Biochemist: The target is a sigma-70 family RNA polymerase sigma factor from Actinomycetes, with this sequence: MGDDHDRFSELYAACYPDVLRFAARRTDADQARDVAAETFLIAWRRFADVPGEAERLPWLYGVARNVPANQLRGERRRERLGAQIRSARRETPAPDHAGGVAASLDVRAALDRLSDRDREVLQLVAWEGLDVAAAAMVVGCSPRTLAVRLHRARKRLEKALADEGPGIRPQSFEMRGAQS

The starting design is a 69-residue minibinder: MKIAVYALDENGRVRDATPEEFGMTLEEYYANAEIFINEDGDLVAELIVRDKDGRLVTLGAYELTEDDQ

A model of the two together, with the target as the first chain:
Amino acid sequence: MGDDHDRFSELYAACYPDVLRFAARRTDADQARDVAAETFLIAWRRFADVPGEAERLPWLYGVARNVPANQLRGERRRERLGAQIRSARRETPAPDHAGGVAASLDVRAALDRLSDRDREVLQLVAWEGLDVAAAAMVVGCSPRTLAVRLHRARKRLEKALADEGPGIRPQSFEMRGAQS
Amino acid sequence: MKIAVYALDENGRVRDATPEEFGMTLEEYYANAEIFINEDGDLVAELIVRDKDGRLVTLGAYELTEDDQ
């Protein structure tokens, strides 16, 4: 009992910043803290299920992705409004960069046009830096299924970028965190 | 109907491919492929083939959807 408490405290200290960042990339700061808190409550409840050091962070991301932020707050309207605000802000162009600003903004706009499933797999690889095996653990599918899903998502992103307008021909997602 | 074909190697790498690269027509591919509903709920086809080095490759196919256009 005390040994589990010490090991959980180490897990929390080692992984909380990454789990909070994972949540903050996907929702607002208040909801992100609530998602991170709920994630570690679940991890404590399921502590016997937490895998070894190499896999614990993808496991925690898998828990976090399934936390219903609205459950903690009990407010559907705030969640919808927040999504609306983020979408509108993503449409605003960033200020001056030599060509690279247009590429960065078009990539965000293109990502926002993808399905949630396609965007999620791209984000896991590009933002969290996960390889295919780790990303498959997060989403709960086989690595082979994840590899094909990622391939399709990359092609859909490239198509969406081409549709955003001239001057964007990125190879930016091709080699991030994974081969091919 | 439009389809995409890919090659998934033993190391988990995926690339665009064609049945012709492996010495078959699309018709021959579908005649031999296993067709099933995958974990994502998509109707897909798969056929195990060998590349030029004799390594096993999954030659897969899926239907292009509105999201792919």
């Amino acid at each position: 009992m005390g040994d589990d408490h010490d090991r959980f405290s180490e897990l929390y200290a080692a992984c909380y910043p990454d789990v909070l960042r994972f949540a903050a990339r996907r929702t607002d700061a208040d909801q992100a803290r609530d998602v991170a808190a709920e994630t570690f409550l679940i991890a404590w409840r399921r502590f016997a299920d937490v895998p070894g050091e190499a896999e614990r962070l993808p496991w925690l991301y898998g828990v976090a992705r399934n936390v219903p932020a609205n459950q903690l707050r009990g407010e559907r309207r705030r969640e919808r409004l927040g999504a609306q605000i983020r979408s509108a802000r993503r449409e605003t162009p960033a200020p001056d960069h030599a060509g690279g600003v247009a590429a960065s903004l078009d990539v965000r706009a293109a990502l926002d046009r993808l399905s949630d499933r396609d965007r999620e797999v791209l984000q896991l690889v590009a933002w969290e830096g996960l390889d295919v095996a780790a990303a498959a653990m997060v989403v709960g599918c086989s690595p082979r299924t994840l590899a094909v899903r990622l391939h399709r998502a990359r092609k859909r992103l490239e198509k969406a970028l081409a549709d955003e307008g001239p001057g964007i021909r990125p190879q930016s997602f091709e080699m991030r965190g994974a081969q091919s | 109907m439009k389809i995409a074909v890919y090659a998934l190697d033993e190391n988990g790498r995926v690339r665009d491919a064609t049945p012709e690269e492996f010495g078959m027509t699309l018709e021959e591919y579908y005649a031999n492929a296993e067709i099933f509903i995958n974990e994502d709920g998509d109707l897909v086809a798969e056929l195990i083939v060998r590349d030029k080095d004799g390594r096993l490759v999954t030659l897969g196919a899926y239907e292009l959807t509105e999201d792919d256009q």

How does it sit?

Structural biologist: It lays its beta strands against a mostly helical, arginine-rich patch. Binder Tyr6, Leu8 and Val14 pack on the target around Arg144, Val148 and His151, while binder Asp16, Asp40, Asp42 and Asp68 form salt bridges. Residues numbered above 100 all belong to the target. Every structure and binding effect here is computed, and would take experiments to confirm.

Biochemist: What does Asp16Leu/Thr65Tyr do?

Structural biologist: By the model, it is much less likely to bind than the start, which remains the parent. Asp16, on strand 2, hydrogen-bonds to target His151 and pairs with Lys155, and leucine can do neither. Loop residue Thr65 only grazes Arg156. The variant has no reliable placement, and either mutation could be responsible.

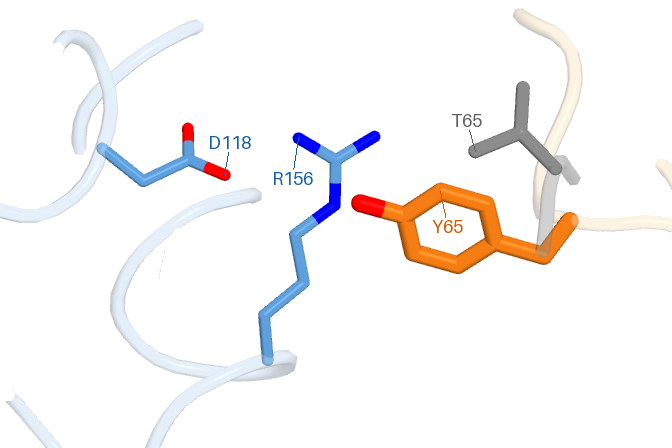
Thr65Tyr laid onto the parent's pose near target Asp118 and Arg156, with the old side chain gray, the new one orange and target residues blue. Here and below, any dashes link polar atoms that lie close in one sampled model; only those that persist from model to model count as bonds in the text.

Biochemist: And Tyr6Ala/Asp9Ser, both on strand 1?

Structural biologist: The predicted chance of binding falls sharply, with no clear pose. In the parent, Tyr6 packs on target Val148, while Asp9 has no consistent partner. Removing the ring plausibly leaves a hydrophobic surface uncovered.

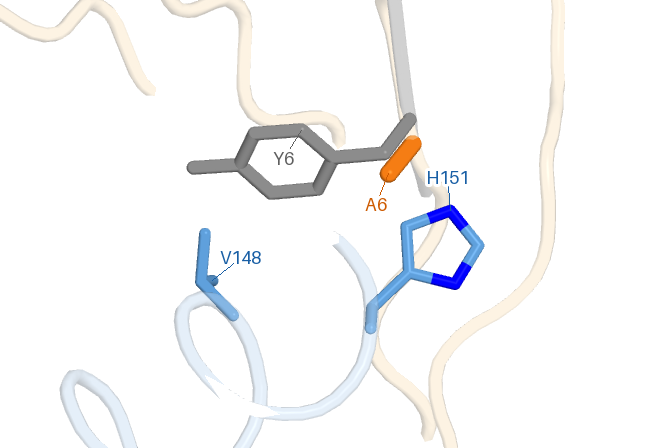
Tyr6Ala beside target Val148 and His151.

Biochemist: What about Asp40Lys/Asp42Leu?

Structural biologist: Binding is far less likely, and the model cannot place this design. Loop residue Asp40 forms salt bridges with target Arg117 and Arg149, and Asp42, on strand 4, with Arg152. Losing both acids and adding a positive charge probably suits these arginines poorly.

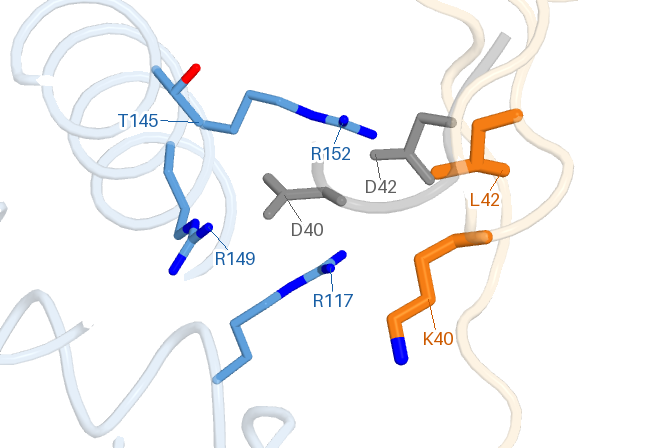
Asp40Lys/Asp42Leu overlaid on the parent's pose, with target Arg117, Thr145, Arg149 and Arg152.

Biochemist: How does Leu8Pro/Arg13Leu fare?

Structural biologist: The model makes it much less likely to bind and finds no convincing arrangement. Leu8 packs on target Arg144, whereas Arg13 only brushes Gln179. Proline lacks a backbone NH and restricts the chain, so it may distort strand 1.

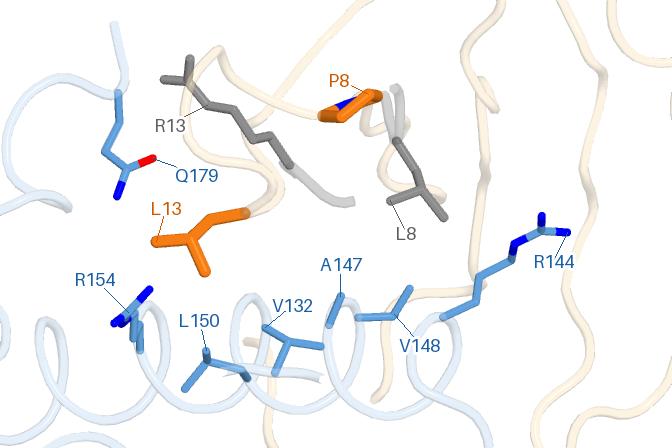
Leu8Pro/Arg13Leu with nearby target residues, including Arg144, Val148 and Gln179.

Biochemist: Suppose the mutations are Glu39Met/Tyr62Glu.

Structural biologist: Then the modelled likelihood of binding drops steeply, and the pose is unresolved. Loop residue Glu39 hydrogen-bonds to target Ser142 and Thr145, which methionine is poorly equipped to do. On strand 5, glutamate removes the ring that packs on Arg152. Either loss could matter.

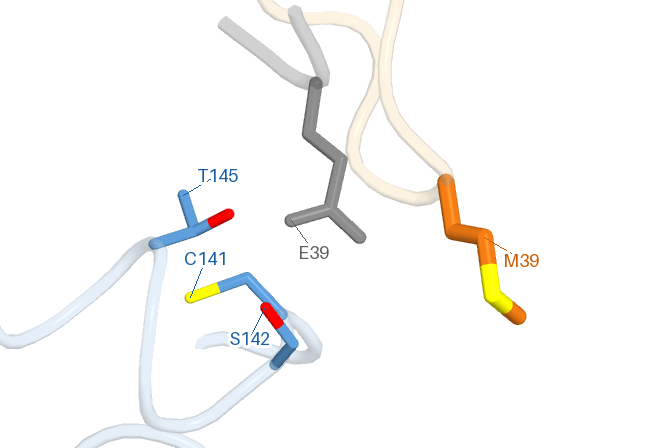
Glu39Met overlaid on the parent's pose, near target Cys141, Ser142 and Thr145.

Biochemist: What happens with Leu8Gln/Leu47Ala?

Structural biologist: It is more likely to bind, by the model, and becomes the parent. Gln8 still packs on target Arg144 and adds hydrogen bonds to its side chain and backbone. Binder Asp9 gains a backbone hydrogen bond there too, though Glu39 stops packing on Cys141. The new bonds may help, but position 47, on strand 4, could act indirectly despite having no stable target contact.

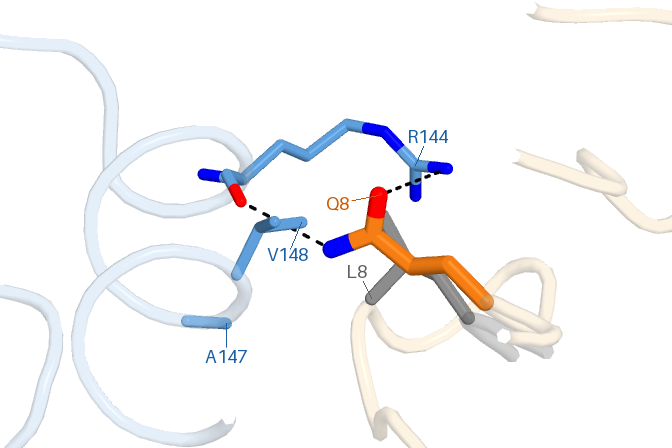
Leu8Gln beside target Arg144, Ala147 and Val148.

Biochemist: And the loop mutations Glu10Asp/Glu39Gln?

Structural biologist: These make binding less likely in the model. Position 10 skims target Arg144 either way. Glu39 only lightly touches Cys141, Thr145 and Arg149 in this parent, and Gln39 lightly touches Gly140 and Cys141. Binder Asp68 loses its salt bridge to Arg152. Giving up a negative charge near so many arginines may contribute.

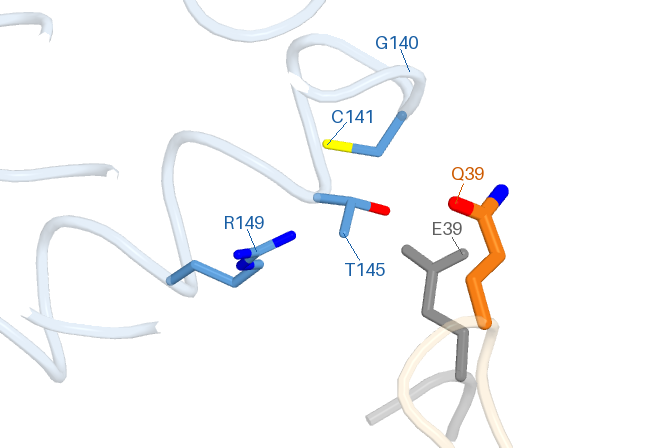
Glu39Gln with target Gly140, Cys141, Thr145 and Arg149.

Biochemist: What comes of Phe22Tyr/Tyr30Leu?

Structural biologist: The model finds it more likely to bind, so both mutations carry forward. Neither position, one in a loop and one in helix 1, has a steady target contact before or after. Elsewhere, binder Glu39 gains packing on Cys141 and Ser142, and Asp40 stops packing on Arg117. Direct contacts don't explain the gain, which may arise within the binder's fold.

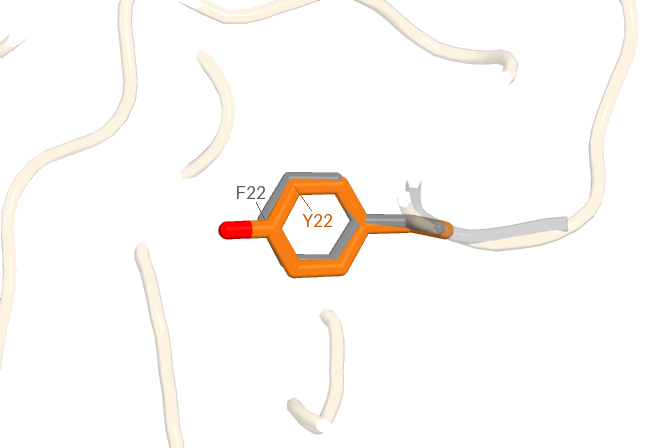
Phe22Tyr, with the old binder laid onto the new pose and no target residue close enough to draw.

Biochemist: How about Val14Trp/Asn38Leu?

Structural biologist: Predicted binding becomes far less likely, with no dependable pose. In this parent, Val14 on strand 2 packs on target Leu150 and His151 and hydrogen-bonds to Arg154 through its backbone. Asn38 on strand 3 just grazes Thr145 and Val148. Tryptophan may be too bulky for the valine's place.

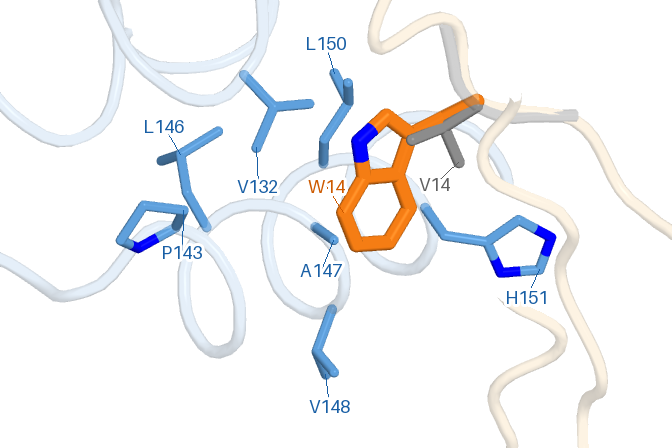
Val14Trp overlaid on the parent's pose, among target residues including Val132, Ala147, Leu150 and His151.

Biochemist: And Tyr6Val/Glu39Ser?

Structural biologist: That design is much less likely to bind, according to the model. Tyr6 spans target Ala147, Val148 and His151, but valine reaches only Val148. Ser39 keeps hydrogen bonds to Thr145 and the Ser142 backbone, yet loses the bond to the Ser142 side chain and the packing on both residues. Binder Asp40 gains packing on Thr145 and Arg149, while Asp42 loses its salt bridge to Arg152. Both replacements seem too short.

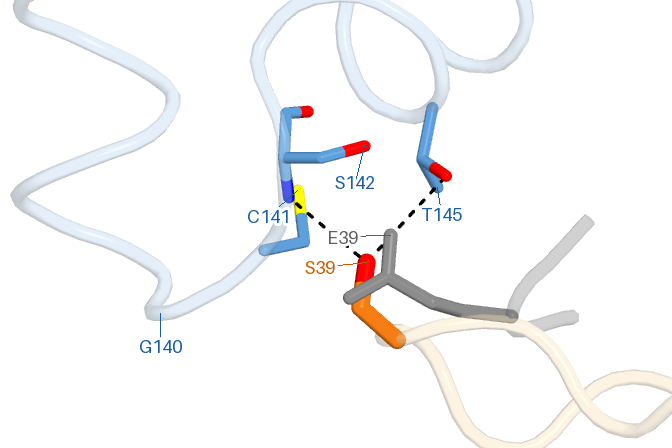
Glu39Ser with target Gly140, Cys141, Ser142 and Thr145.

Biochemist: What does Glu39Pro/Glu63Gln give?

Structural biologist: It gives a design the model considers less likely to bind. Pro39 gives up all of glutamate's contacts with target Cys141, Ser142 and Thr145, and merely brushes Arg117. The binder shifts, and the backbone hydrogen bond from position 63, on strand 5, moves from Arg152 to Arg156. Binder Asp68 loses both salt bridges, and new packing by Asp40 and Leu64 apparently cannot compensate.

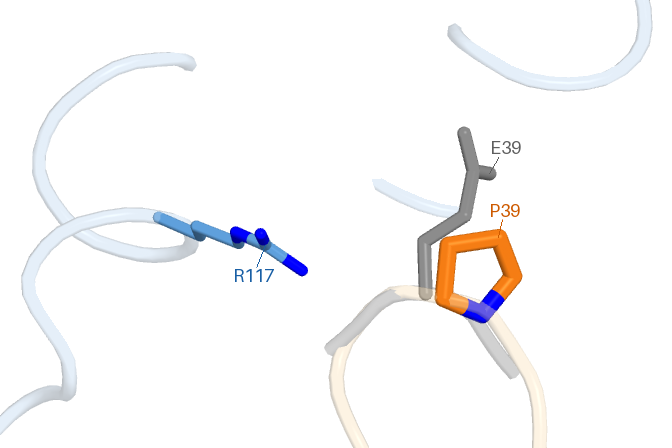
Glu39Pro near target Arg117, with the old binder laid onto the new pose.

Biochemist: Where does Val14Phe/Thr65Gln land?

Structural biologist: By the model, it is less likely to bind than the parent. Phe14 keeps valine's contacts and adds target Val132 and Ala147, while position 65 still only skims Arg152 and Arg156. Binder Asp67 gains a salt bridge to Arg156, but Tyr6 no longer packs on Val148. Perhaps the larger ring crowds its neighbor, so extra contacts need not mean a better fit.

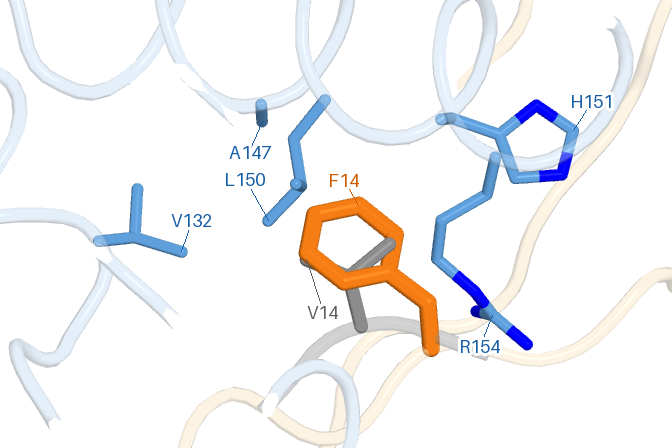
Val14Phe with target Val132, Ala147, Leu150, His151 and Arg154.

Biochemist: What is the effect of Asp40Lys/Glu46Leu?

Structural biologist: Binding looks far less likely to the model, which settles on no pose. Asp40 pairs with target Arg149, and Glu46, on strand 4, packs and pairs with Arg144. Again two acids are lost and a lysine faces arginines, so poorer charge matching is the probable cause.

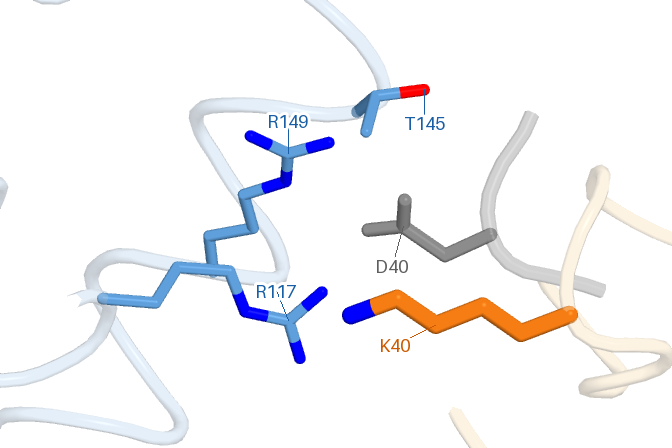
Asp40Lys overlaid on the parent's pose, near target Arg117, Thr145 and Arg149.

Biochemist: And Arg13Tyr/Asp67Asn?

Structural biologist: The computed likelihood of binding is much lower. Arg13 has no regular partner, whereas Tyr13 packs on target Ala178, and position 67 grazes Arg156 either way. Binder Asp40 gains packing on Arg117, but Glu39 loses its packing and hydrogen bonds with Ser142. That loss may matter, though the mutated residues' own contacts don't account for so large a drop.

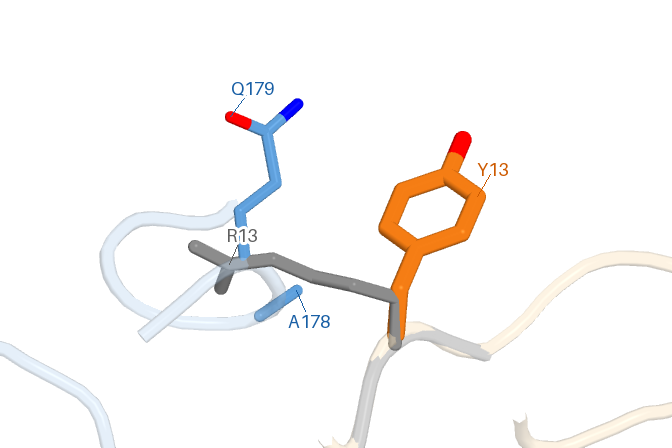
Arg13Tyr near target Ala178 and Gln179, with the old binder laid onto the new pose.

Biochemist: How does Glu34Gln/Gln69Arg compare?

Structural biologist: It is predicted to be less likely to bind. Glu34, on strand 3, forms a salt bridge with target Arg144, and terminal Gln69 a backbone hydrogen bond with Lys159. Neither replacement keeps a lasting contact. The binder moves, and although its Asp40 and Glu63 gain contacts, Glu39 lets go of Cys141 and Ser142. Both mutations add net positive charge, which probably disfavors this basic site.

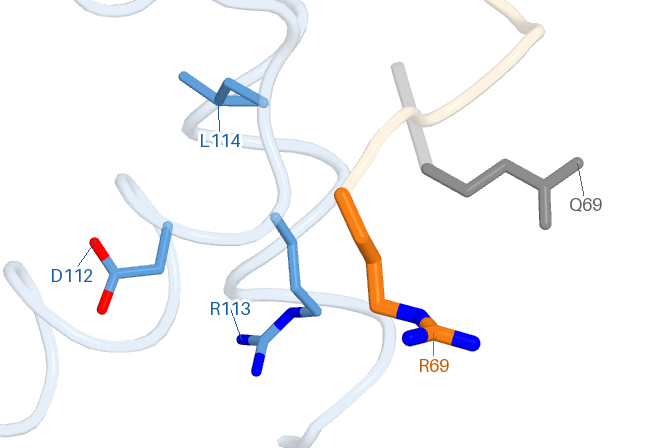
Gln69Arg near target Asp112, Arg113 and Leu114, with the old binder laid onto the new pose.

Biochemist: What about Gln8Leu/Asp16Ser?

Structural biologist: Binding is more likely by the model, and this becomes the parent. In the previous parent, Gln8 only brushes target Val132 and Ala147. Leucine packs on Val132, and binder Gly12 gains a backbone-to-backbone hydrogen bond with it. Ser16 keeps the hydrogen bond to His151, giving up aspartate's packing and salt bridge with Lys155 but also its like-charge approach to Glu158. Better packing and less repulsion could both help. Evidently the preference at position 8 depends on the rest of the design.

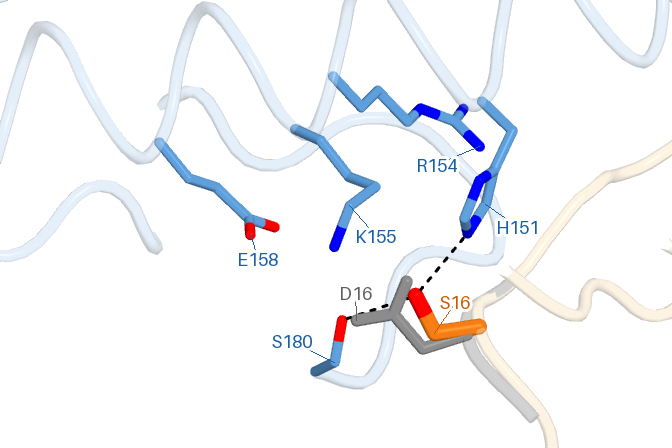
Asp16Ser with target His151, Arg154, Lys155, Glu158 and Ser180.

Biochemist: And Glu39Lys/Tyr62Lys?

Structural biologist: The model rates binding far less likely and offers no trustworthy pose. Glu39 holds target Cys141, Ser142 and Thr145. Tyr62 packs on Val148, His151 and Arg152, and hydrogen-bonds to His151 and the Arg152 backbone. Lysines replace both well-connected residues and would probably be repelled here.

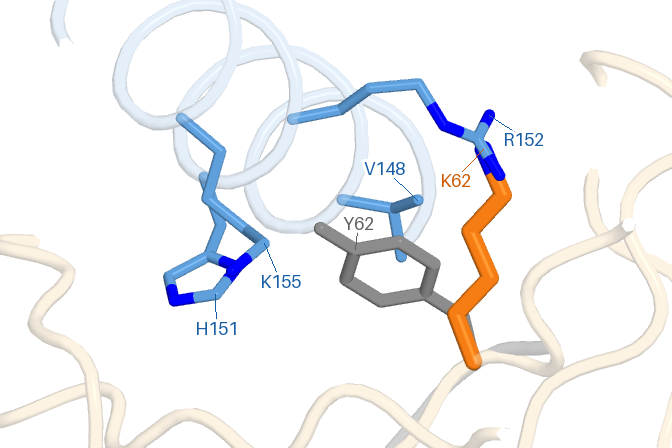
Tyr62Lys overlaid on the parent's pose, with target Val148, His151, Arg152 and Lys155.

Biochemist: What does Ala4Trp/Gly12Phe do?

Structural biologist: It leaves the binder much less likely to bind in the model, and its position uncertain. Ala4, on strand 1, packs on target Lys155, and Gly12, on strand 2, sits backbone to backbone with Val132. Large rings may not fit at such close approaches.

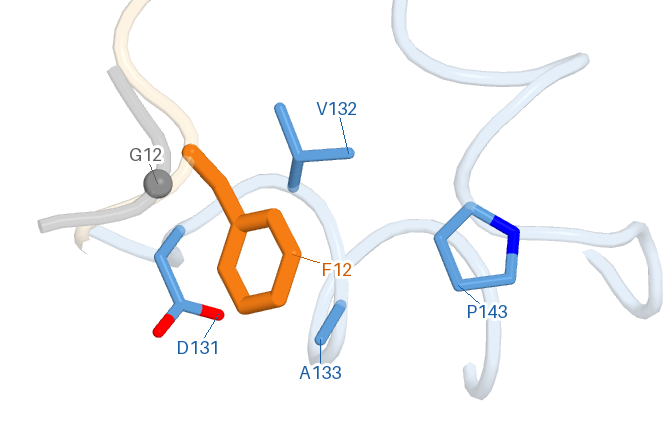
Gly12Phe overlaid on the parent's pose, near target Asp131, Val132, Ala133 and Pro143.

Biochemist: Which design is best overall?

Structural biologist: The one from Gln8Leu/Asp16Ser, which is far more likely to bind than the start, by the model, and has a confidently predicted interface. With leucine restored at position 8, it differs from the start by Asp16Ser/Phe22Tyr/Tyr30Leu/Leu47Ala.

Its sequence is: MKIAVYALDENGRVRSATPEEYGMTLEEYLANAEIFINEDGDLVAEAIVRDKDGRLVTLGAYELTEDDQ

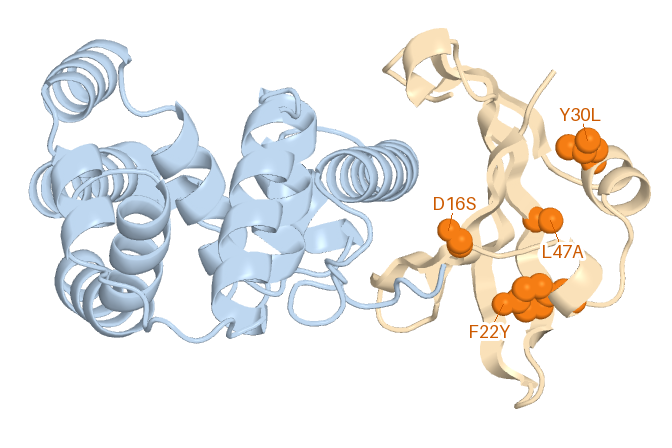
The final complex, with the target pale blue, the binder pale orange and side chains that differ from the start as orange spheres.

Biochemist: So what does this target want from a binder?

Structural biologist: Since the mutations come in pairs, single-position preferences are inferences. The predictions favor a core of binder Tyr6, Val14, Val44 and Tyr62 covering the target surface from Ala147 to Arg152, with rings at 6 and 62 and a compact side chain at 14. They favor Leu8 and Gly12 against target Val132, a small residue at 4, and a small hydrogen-bonding one at 16 for His151.

Around that core they favor binder acids: Glu34 and Glu46 for target Arg144, Asp40 for Arg117 and Arg149, Asp42 for Arg152, and Asp68 for Arg152 and Arg156. Glu39 suits Ser142 and Thr145, and every design replacing it fares worse. The predictions argue against lysines facing the arginines, proline in strand 1, smaller replacements for Tyr6, and bulky rings at positions 4, 12 and 14.